# Mutating a nanobody against a DUF503 domain-containing protein

Target, a DUF503 domain-containing protein from Bacillota, possibly a single domain of it: MITAICNIEIYIYESNSLKDKRKVIKSLMNRIRERYNVSVSETDYNEKWNRAVISVAHVSNSRVLGEQIIDKVIDFIEKDGRVEITNTERMTY

Starting binder, a nanobody (VHH): QVQLQESGGGLVQAGGSLRLSCAASGSPVSTSVMTWYRQAPGKQREWVATMDDDGILFYASSVEGRFTLSRDNAKNTVYLQMNSLKPEDTAVYYCNLANDAGKYWGQGTQVTVSS

Predicted starting complex, target first:
């Protein structure tokens, strides 16, 4: 059993309040959940206006599948012009 | 090779309108994420609007209701219709194309809104 995890730090370009950030983050996480078989949550900088960490997890019997799904989620976030990825941290258990 | 050319910028009075164009080659706009950014002198680059590869539209709060993003797949071009322009909209506007291979930038088009 393989648990693939990625912590994805992002900058939110247009944000003047926690309300603005939360709209973007909620939209992004919902679109990830709709497309990929992953658990996703905001796990750091919850009180910051223009930063967040989105954490993604996938459980399977395949390391390769887990890595591919994480790659697809990172690519999906990278394409979103509202945000910029500033760091990624991968873990496998 | 993906290339982007912005056009349609210029000088306009406050309250006026402009339509920016971003003509792409080397990748279809219809399967790419298309984003407009802007940068005023001495300021950080600012996100303006995004059309994702499913055609879903997102706008910065400062432009929502005034700007409209659209595309013409036959011309491989995206448009930014800018209405009710304000002096604060003065900036160089950049088009960005993101696909599976990477992100690509145009050279920008100047928009100047006078009071």
């Amino acid at each position: 059993m393989i648990t693939a995890i990625c912590n994805i730090e992002i900058y939110i370009y247009e944000s003047n309040s926690l309300k603005d950030k939360r709209k973007v983050i909620k939209s992004l996480m919902n679109r990830i959940r709709e497309r990929y078989n992953v658990s996703v949550s905001e796990t750091d900088y919850n009180e910051k206006w223009n930063r967040a960490v989105i954490s993604v997890a996938h459980v399977s019997n395949s390391r390769v599948l887990g890595e591919q799904i994480i790659d697809k989620v990172i690519d999906f976030i990278e394409k979103d012009g509202r945000v910029e990825i500033t760091n990624t941290e991968r873990m496998t258990y | 090779q993906v290339q982007l050319q912005e056009s349609g910028g210029g000088l306009v009075q406050a309250g006026g309108s402009l339509r920016l164009s971003c003509a792409a080659s080397g990748s279809p706009v219809s399967t790419s994420v298309m984003t407009w950014y802007r940068q005023a002198p001495g300021k950080q680059r600012e996100w303006v609007a995004t059309m994702d590869d499913d055609g879903i539209l997102f706008y910065a709060s400062s432009v929502e209701g005034r700007f409209t993003l659209s595309r013409d797949n036959a011309k491989n071009t995206v448009y930014l219709q800018m209405n009710s322009l304000k002096p604060e909209d003065t900036a160089v506007y950049y088009c960005n194309l993101a696909n599976d291979a990477g992100k690509y930038w145009g050279q920008g088009t100047q928009v100047t809104v006078s009071s």

The site was largely basic. The target presented Arg31, Arg35 and Lys79 on helices, and Gly81 and Arg82 on a loop. The binder's CDR2 faced the arginines, CDR1 and CDR3 met Lys79, and the framework lay against the target's Tyr13, Glu14 and Gly81. Numbering runs sequentially along each chain and follows no antibody scheme.

All structures and outcomes here were computed, and none was tested experimentally. Every mutation was made in the binder, and each mutant was compared with the parent sequence, meaning the best design at that point.

## Asn50 and Trp56

This mutant had asparagine in place of Thr50, which grazed the target's Gly81 and Arg82, and tryptophan in place of Ile56, which had no stable contact. Its predicted interaction lost strength against the parent sequence. No reliable pose emerged, so the contacts offered no explanation.

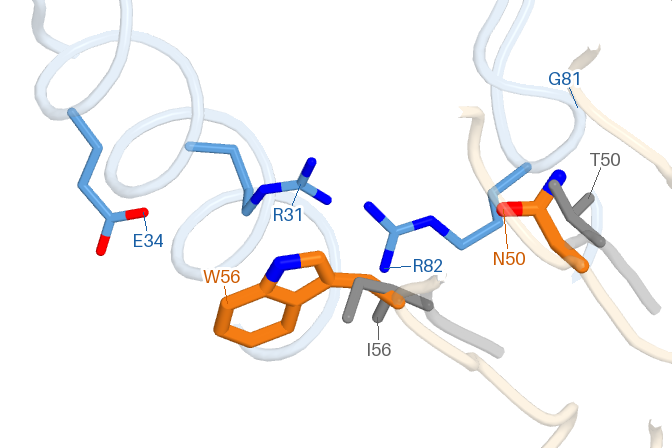
Asn50 and Trp56 near target Arg31, Glu34, Gly81 and Arg82, with old side chains gray, new ones orange and target residues blue. Throughout, dashed lines are the polar contacts of just the one model drawn; the text counts only contacts that most of the models share.

## Asn53 and Asn58

Asparagine went in place of both Asp53, which brushed the target's Lys79, and Phe58, which packed against its Arg31 and Arg82. The modelled association deteriorated sharply, leaving the pose uncertain. Giving up a charge and a packing surface for neutral amides may have offered this basic patch too little.

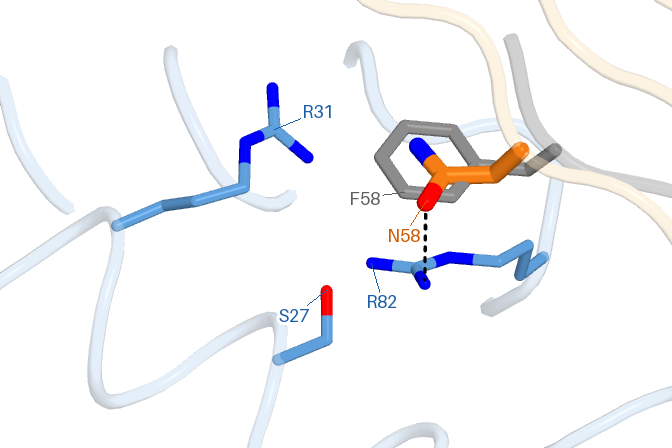
Asparagine in place of Phe58, with target Ser27, Arg31 and Arg82.

## Thr53 and Ile99

Threonine went in place of Asp53 and isoleucine in place of Asn99; both original residues lightly touched the target's Lys79. Given these mutations, the binder was expected to bind worse. It had no dependable pose, though losing negative charge near a lysine was a possible cause.

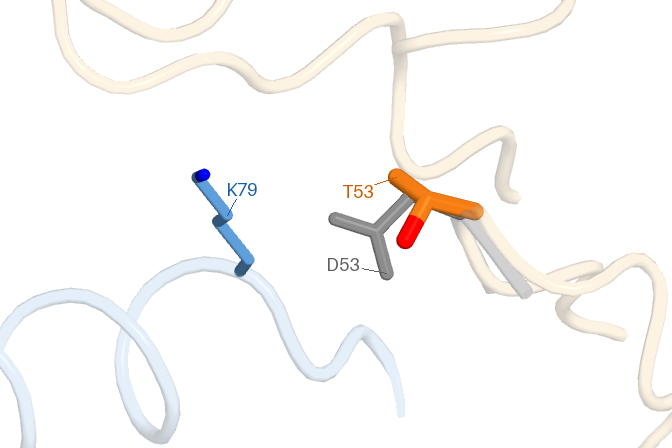
Threonine in place of Asp53, overlaid on the parent's pose beside target Lys79.

## Leu100 and Glu103

Leucine went in place of Asp100, which formed a salt bridge with the target's Lys79 but sat near its like-charged Asp75. Glutamate went in place of Lys103, which packed on the target's Glu78 and hydrogen-bonded to its backbone. The pair greatly hindered predicted binding. The pose was unresolved, but leucine could not keep the salt bridge, and glutamate may have repelled Glu78.

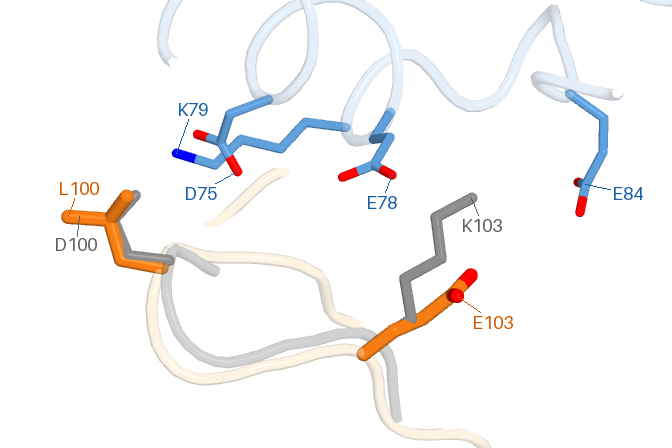
Leu100 and Glu103, overlaid on the parent's pose with target Asp75, Glu78, Lys79 and Glu84.

## Thr33 and Phe101

This mutant carried threonine in place of Val33, which rested on the target's Lys79, and phenylalanine in place of Ala101, which had no lasting contact. The computed verdict on binding was strongly unfavorable. Without a trustworthy pose, the cause stayed unclear.

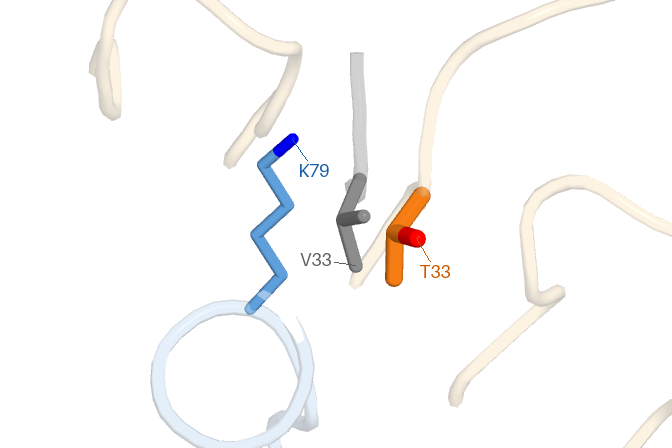
Threonine in place of Val33, beside target Lys79.

## Gln33 and Gln50

Glutamine went in place of both Val33, against the target's Lys79, and Thr50, at the edge of its Gly81 and Arg82. The modelled interaction was weaker than that of the parent sequence. No pose was well defined; the longer side chains may have crowded this stretch of the target.

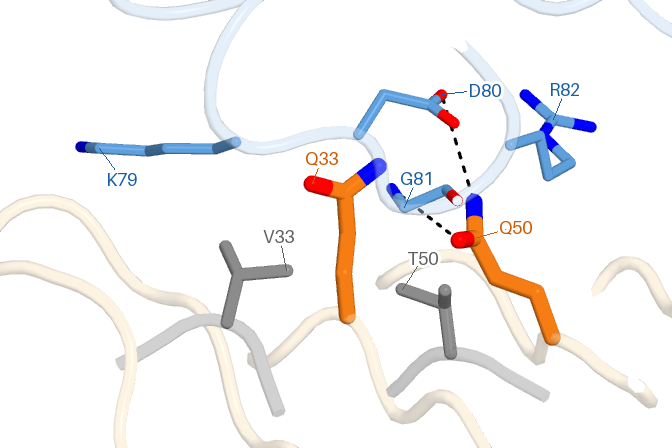
Gln33 and Gln50, with target Lys79, Asp80, Gly81 and Arg82.

## Asn50, Gly98 and Asp99

Asparagine went in place of Thr50, glycine in place of Ala98 and aspartate in place of Asn99. On the target, Thr50 had grazed Gly81 and Arg82, while Ala98 packed against Lys79 and Asn99 skimmed it. The predicted association deteriorated, and the pose was uncertain. Glycine removed a packing side chain and may have loosened CDR3.

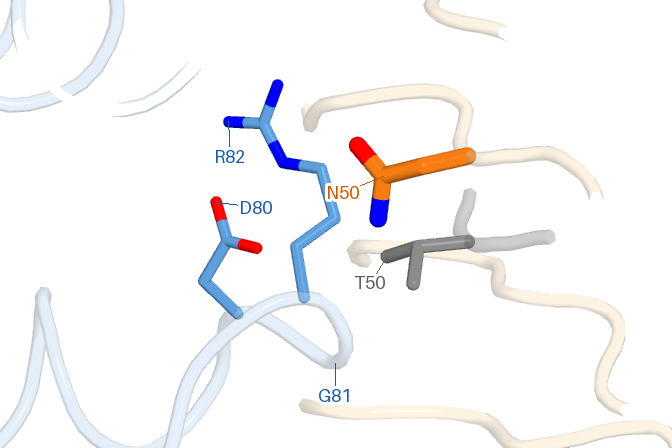
Asparagine in place of Thr50, with target Asp80, Gly81 and Arg82.

## Tyr53 and Tyr98

Tyrosine went in place of both Asp53, which just reached the target's Lys79, and Ala98, which packed against it. This mutant was expected to bind far worse. It could not be placed reliably, perhaps because the rings were too bulky for the space around the lysine.

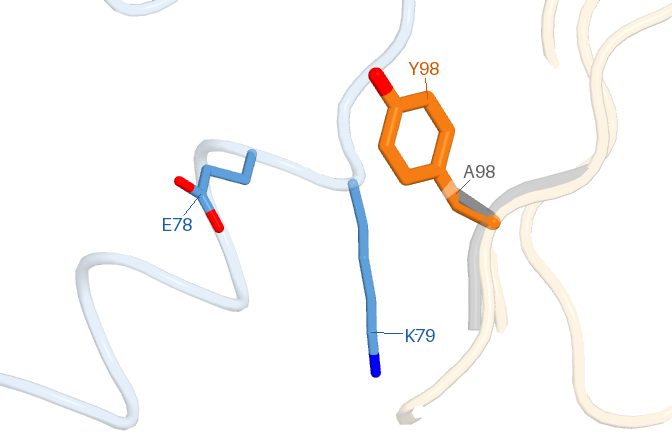
Tyrosine in place of Ala98, overlaid on the parent's pose with target Glu78 and Lys79.

## Tyr54, Tyr98 and Lys100

Tyrosine went in place of Asp54 and Ala98, and lysine in place of Asp100. Asp54 had formed a salt bridge with the target's Arg35; Ala98 packed on its Lys79, and Asp100 paired with that lysine. Together the mutations severely hindered predicted binding. No firm pose resulted, but Lys100 plausibly turned attraction to Lys79 into repulsion, and Tyr98 may have added crowding.

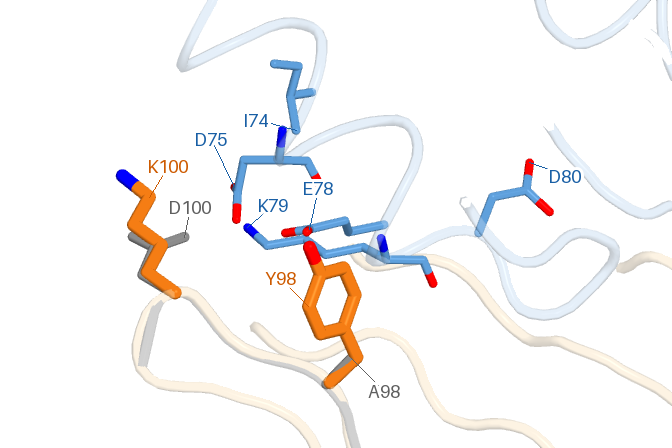
Tyr98 and Lys100, overlaid on the parent's pose with target Ile74, Asp75, Glu78, Lys79 and Asp80.

## Trp56 and Asp58

Tryptophan went in place of Ile56, which had no stable contact, and aspartate in place of Phe58, which lay against the target's Arg31 and Arg82. The computed verdict on binding was favorable, and this mutant became the parent sequence.

Trp56 now packed on both arginines, while Asp58 packed on Arg82 and formed a salt bridge with it. The binder's Asp52 and Glu64 gained salt bridges to the target's Arg35 and Lys23, respectively, although its Trp47 left the target's Glu14. Arginine suits both aromatic and acidic partners, and the pair apparently supplied both. Trp56 had not been enough alongside Asn50.

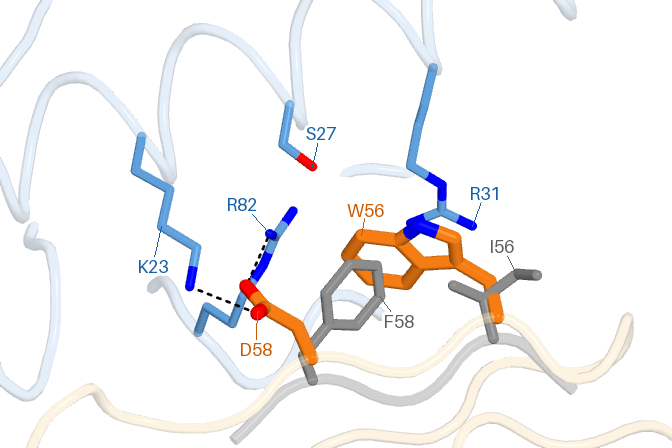
Trp56 and Asp58, with target Lys23, Ser27, Arg31 and Arg82.

## Glu53, Gly56 and Ser58

Glutamate went in place of Asp53, glycine in place of Trp56 and serine in place of Asp58. On the target, Asp53 had grazed Arg35, Trp56 covered Arg31 and Arg82, and Asp58 paired with Arg82. The predicted interaction lost strength against the parent sequence.

Glu53 formed a salt bridge with the target's Lys79, but Gly56 made no steady contact and Ser58 kept only packing on Arg82. The binder's Asp52 also lost its bridge to Arg35. These losses around the arginines probably outweighed the new ion pair.

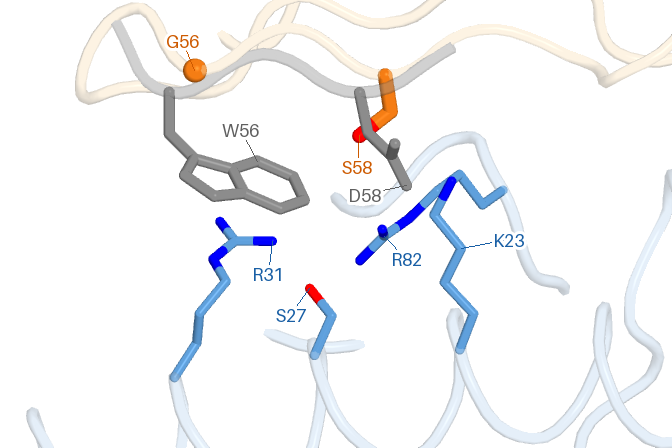
Gly56 and Ser58, with target Lys23, Ser27, Arg31 and Arg82.

## Asn53, Asn54 and Lys98

Asparagine went in place of Asp53 and Asp54, which respectively brushed and formed a salt bridge with the target's Arg35. Lysine went in place of Ala98, against the target's Lys79. The modelled association deteriorated steeply, with no convincing pose. Removing acids while adding a base probably made the binder a poor match for this positive surface.

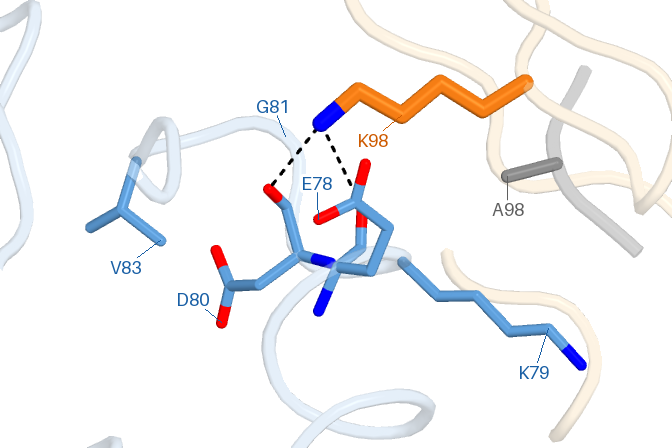
Lysine in place of Ala98, with target Glu78, Lys79, Asp80, Gly81 and Val83.

## Ser56 and Tyr98

This mutant had serine in place of Trp56, which packed on the target's Arg31 and Arg82, and tyrosine in place of Ala98, which packed on its Lys79. It was expected to bind far worse. The pose was unresolved; serine likely could not cover the arginines, and every mutant with Tyr98 had fared badly.

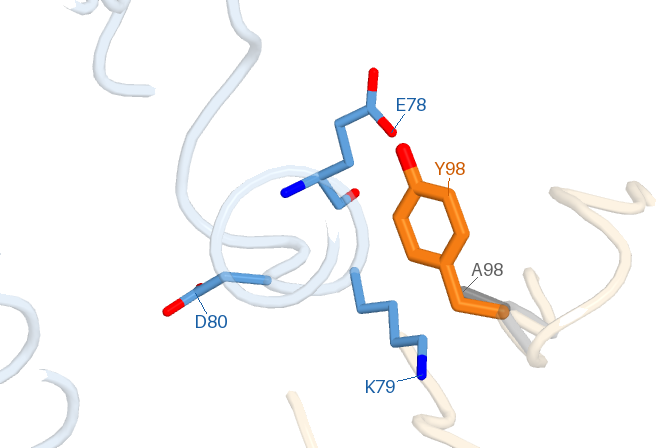
Tyrosine in place of Ala98, overlaid on the parent's pose with target Glu78, Lys79 and Asp80.

## Asn50, Trp54 and Asp99

Asparagine went in place of Thr50, tryptophan in place of Asp54 and aspartate in place of Asn99. On the target, Thr50 had skimmed Gly81 and Arg82, Asp54 paired with Arg35, and Asn99 grazed Lys79. The combination helped predicted binding and became the parent sequence.

Asn50 hydrogen-bonded to the target's Gly81 backbone and packed on Arg82, Trp54 lay against Arg35, and Asp99 still only grazed Lys79. The binder's Asp53 took over the salt bridge to Arg35, and its Asp58 gained one to Arg31, while framework contacts with the target's Tyr13 rearranged. Arg35 thus had both a ring and an added acid beside it, a plausible source of the gain. Asn50 and Asp99 had fared worse with Gly98 in an earlier parent, so context evidently mattered.

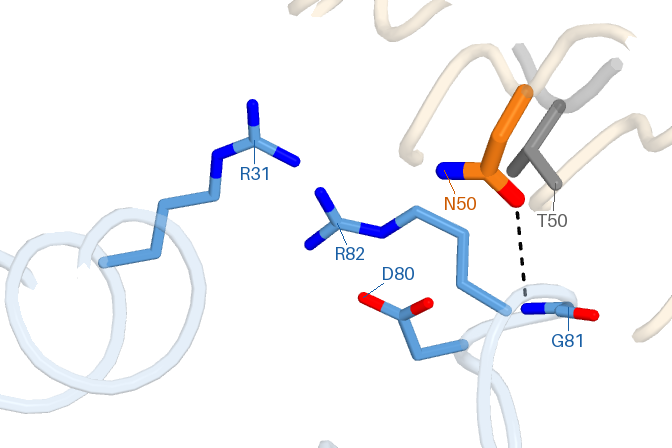
Asparagine in place of Thr50, with target Arg31, Asp80, Gly81 and Arg82.

## Asn52 and Gln53

Asparagine went in place of Asp52, which formed salt bridges with the target's Arg31 and Arg35, and glutamine in place of Asp53, which paired with Arg35. The computed verdict on binding was strongly unfavorable. No reliable pose remained, suggesting that neutral amides could not substitute for these charges.

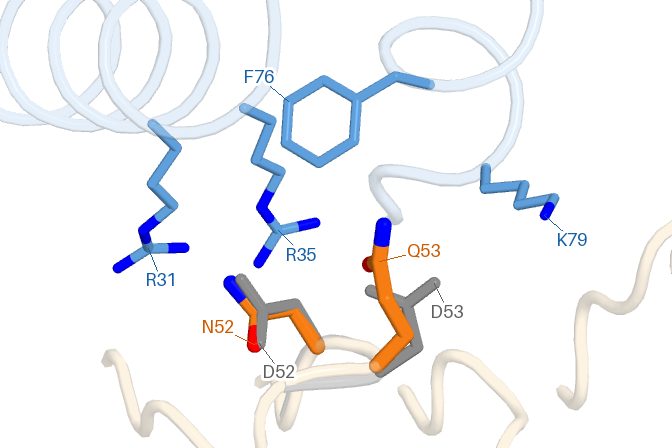
Asn52 and Gln53, overlaid on the parent's pose with target Arg31, Arg35, Phe76 and Lys79.

## Asn33 and Ile98

Asparagine went in place of Val33 and isoleucine in place of Ala98; both original residues packed on the target's Lys79. The predicted interaction gained strength, making this the parent sequence.

Both new residues still packed on Lys79, and isoleucine may have fitted its aliphatic stem more fully than alanine. Elsewhere, the binder's Arg45 gained a salt bridge with the target's Glu14, Trp47 met the target's Val24, and Trp56 reached the target's Asn30. The binder's Thr35 and Tyr37 stopped packing on Gly81. Neither mutation could be credited alone.

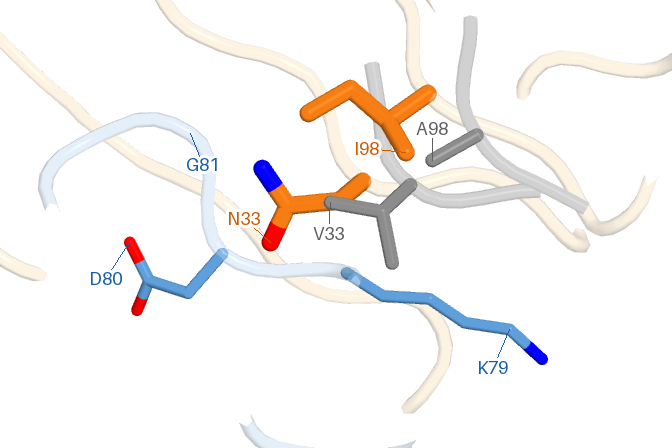
Asn33 and Ile98, with target Lys79, Asp80 and Gly81.

## Thr50 and Asp54

Threonine went in place of Asn50, which packed on the target's Arg82, and aspartate in place of Trp54, which packed on its Arg35. With these reversions, the modelled association deteriorated sharply.

Thr50 still touched Arg82 and Asp54 regained its salt bridge, but the pose shifted. The binder lost the bridges from its Asp53 to Arg35 and its Arg45 to Glu14, along with Trp56's packing on Asn30. Asn50 and Trp54, singly or together, apparently supported the wider interface.

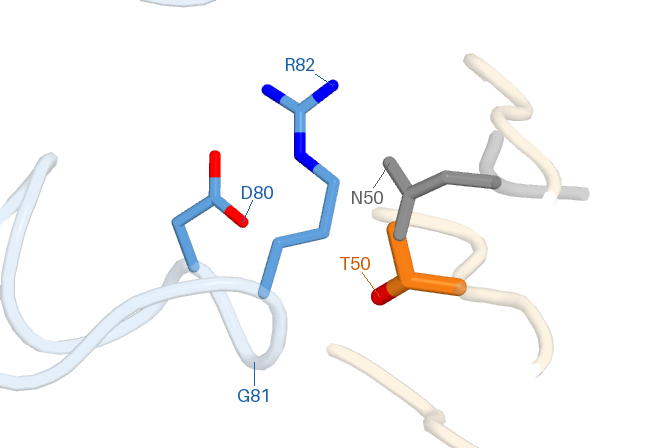
Threonine in place of Asn50, with target Asp80, Gly81 and Arg82.

## Ile56 and Ala98

Isoleucine went in place of Trp56, which covered the target's Asn30 and Arg31, and alanine in place of Ile98, which packed on its Lys79. This mutant was expected to bind far worse.

Ile56 reached only Arg31, while Ala98 still touched Lys79. Framework packing on the target's Gly81 returned, but the binder's Arg45 lost its bridge to Glu14. The smaller side chains probably buried less surface, though their separate effects were unknown.

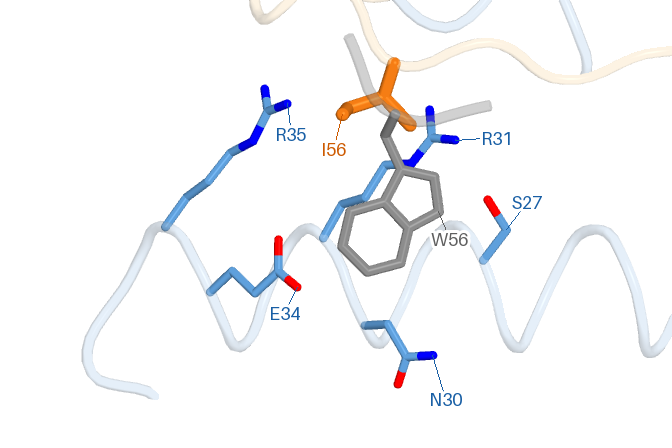
Isoleucine in place of Trp56, with target Ser27, Asn30, Arg31, Glu34 and Arg35.

## The final design and the target's preferences

The best design carried forward Asn33, Asn50, Trp54, Trp56, Asp58, Ile98 and Asp99. It was predicted to bind far better than the starting binder, with a confidently modelled interface.

Final sequence: QVQLQESGGGLVQAGGSLRLSCAASGSPVSTSNMTWYRQAPGKQREWVANMDDWGWLDYASSVEGRFTLSRDNAKNTVYLQMNSLKPEDTAVYYCNLIDDAGKYWGQGTQVTVSS

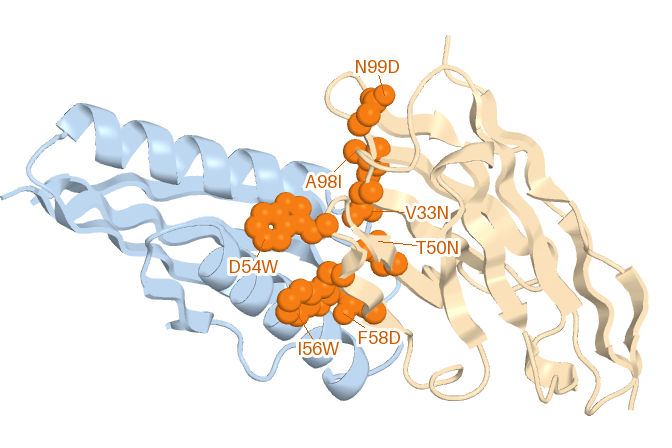
The final complex, with the target pale blue, the binder pale orange and side chains that differ from the start as orange spheres.

The predictions favored a CDR2 that met the target's arginines with both acids and broad rings. Asp52 paired with Arg31 and Arg35, Asp53 with Arg35, and Asp58 with Arg82. Trp54 covered Arg35, Trp56 covered Asn30 and Arg31, and the compact Asn50 lay against Arg82.

Around the target's Lys79, they favored moderately sized packing residues, Asn33 and Ile98, with Asp100 supplying the countercharge. The framework also contributed: Arg45 and Glu64 paired with the target's Glu14 and Lys23, Trp47 packed on its Val24 and Arg82, and Tyr37 hydrogen-bonded to its Gly81 backbone.

The predictions disfavored neutralizing binder positions 52 and 53, shrinking Trp56, putting glycine, tyrosine or lysine at 98, and removing the acid at 100. Because every mutation was tested in company, these preferences are best read as applying to combinations.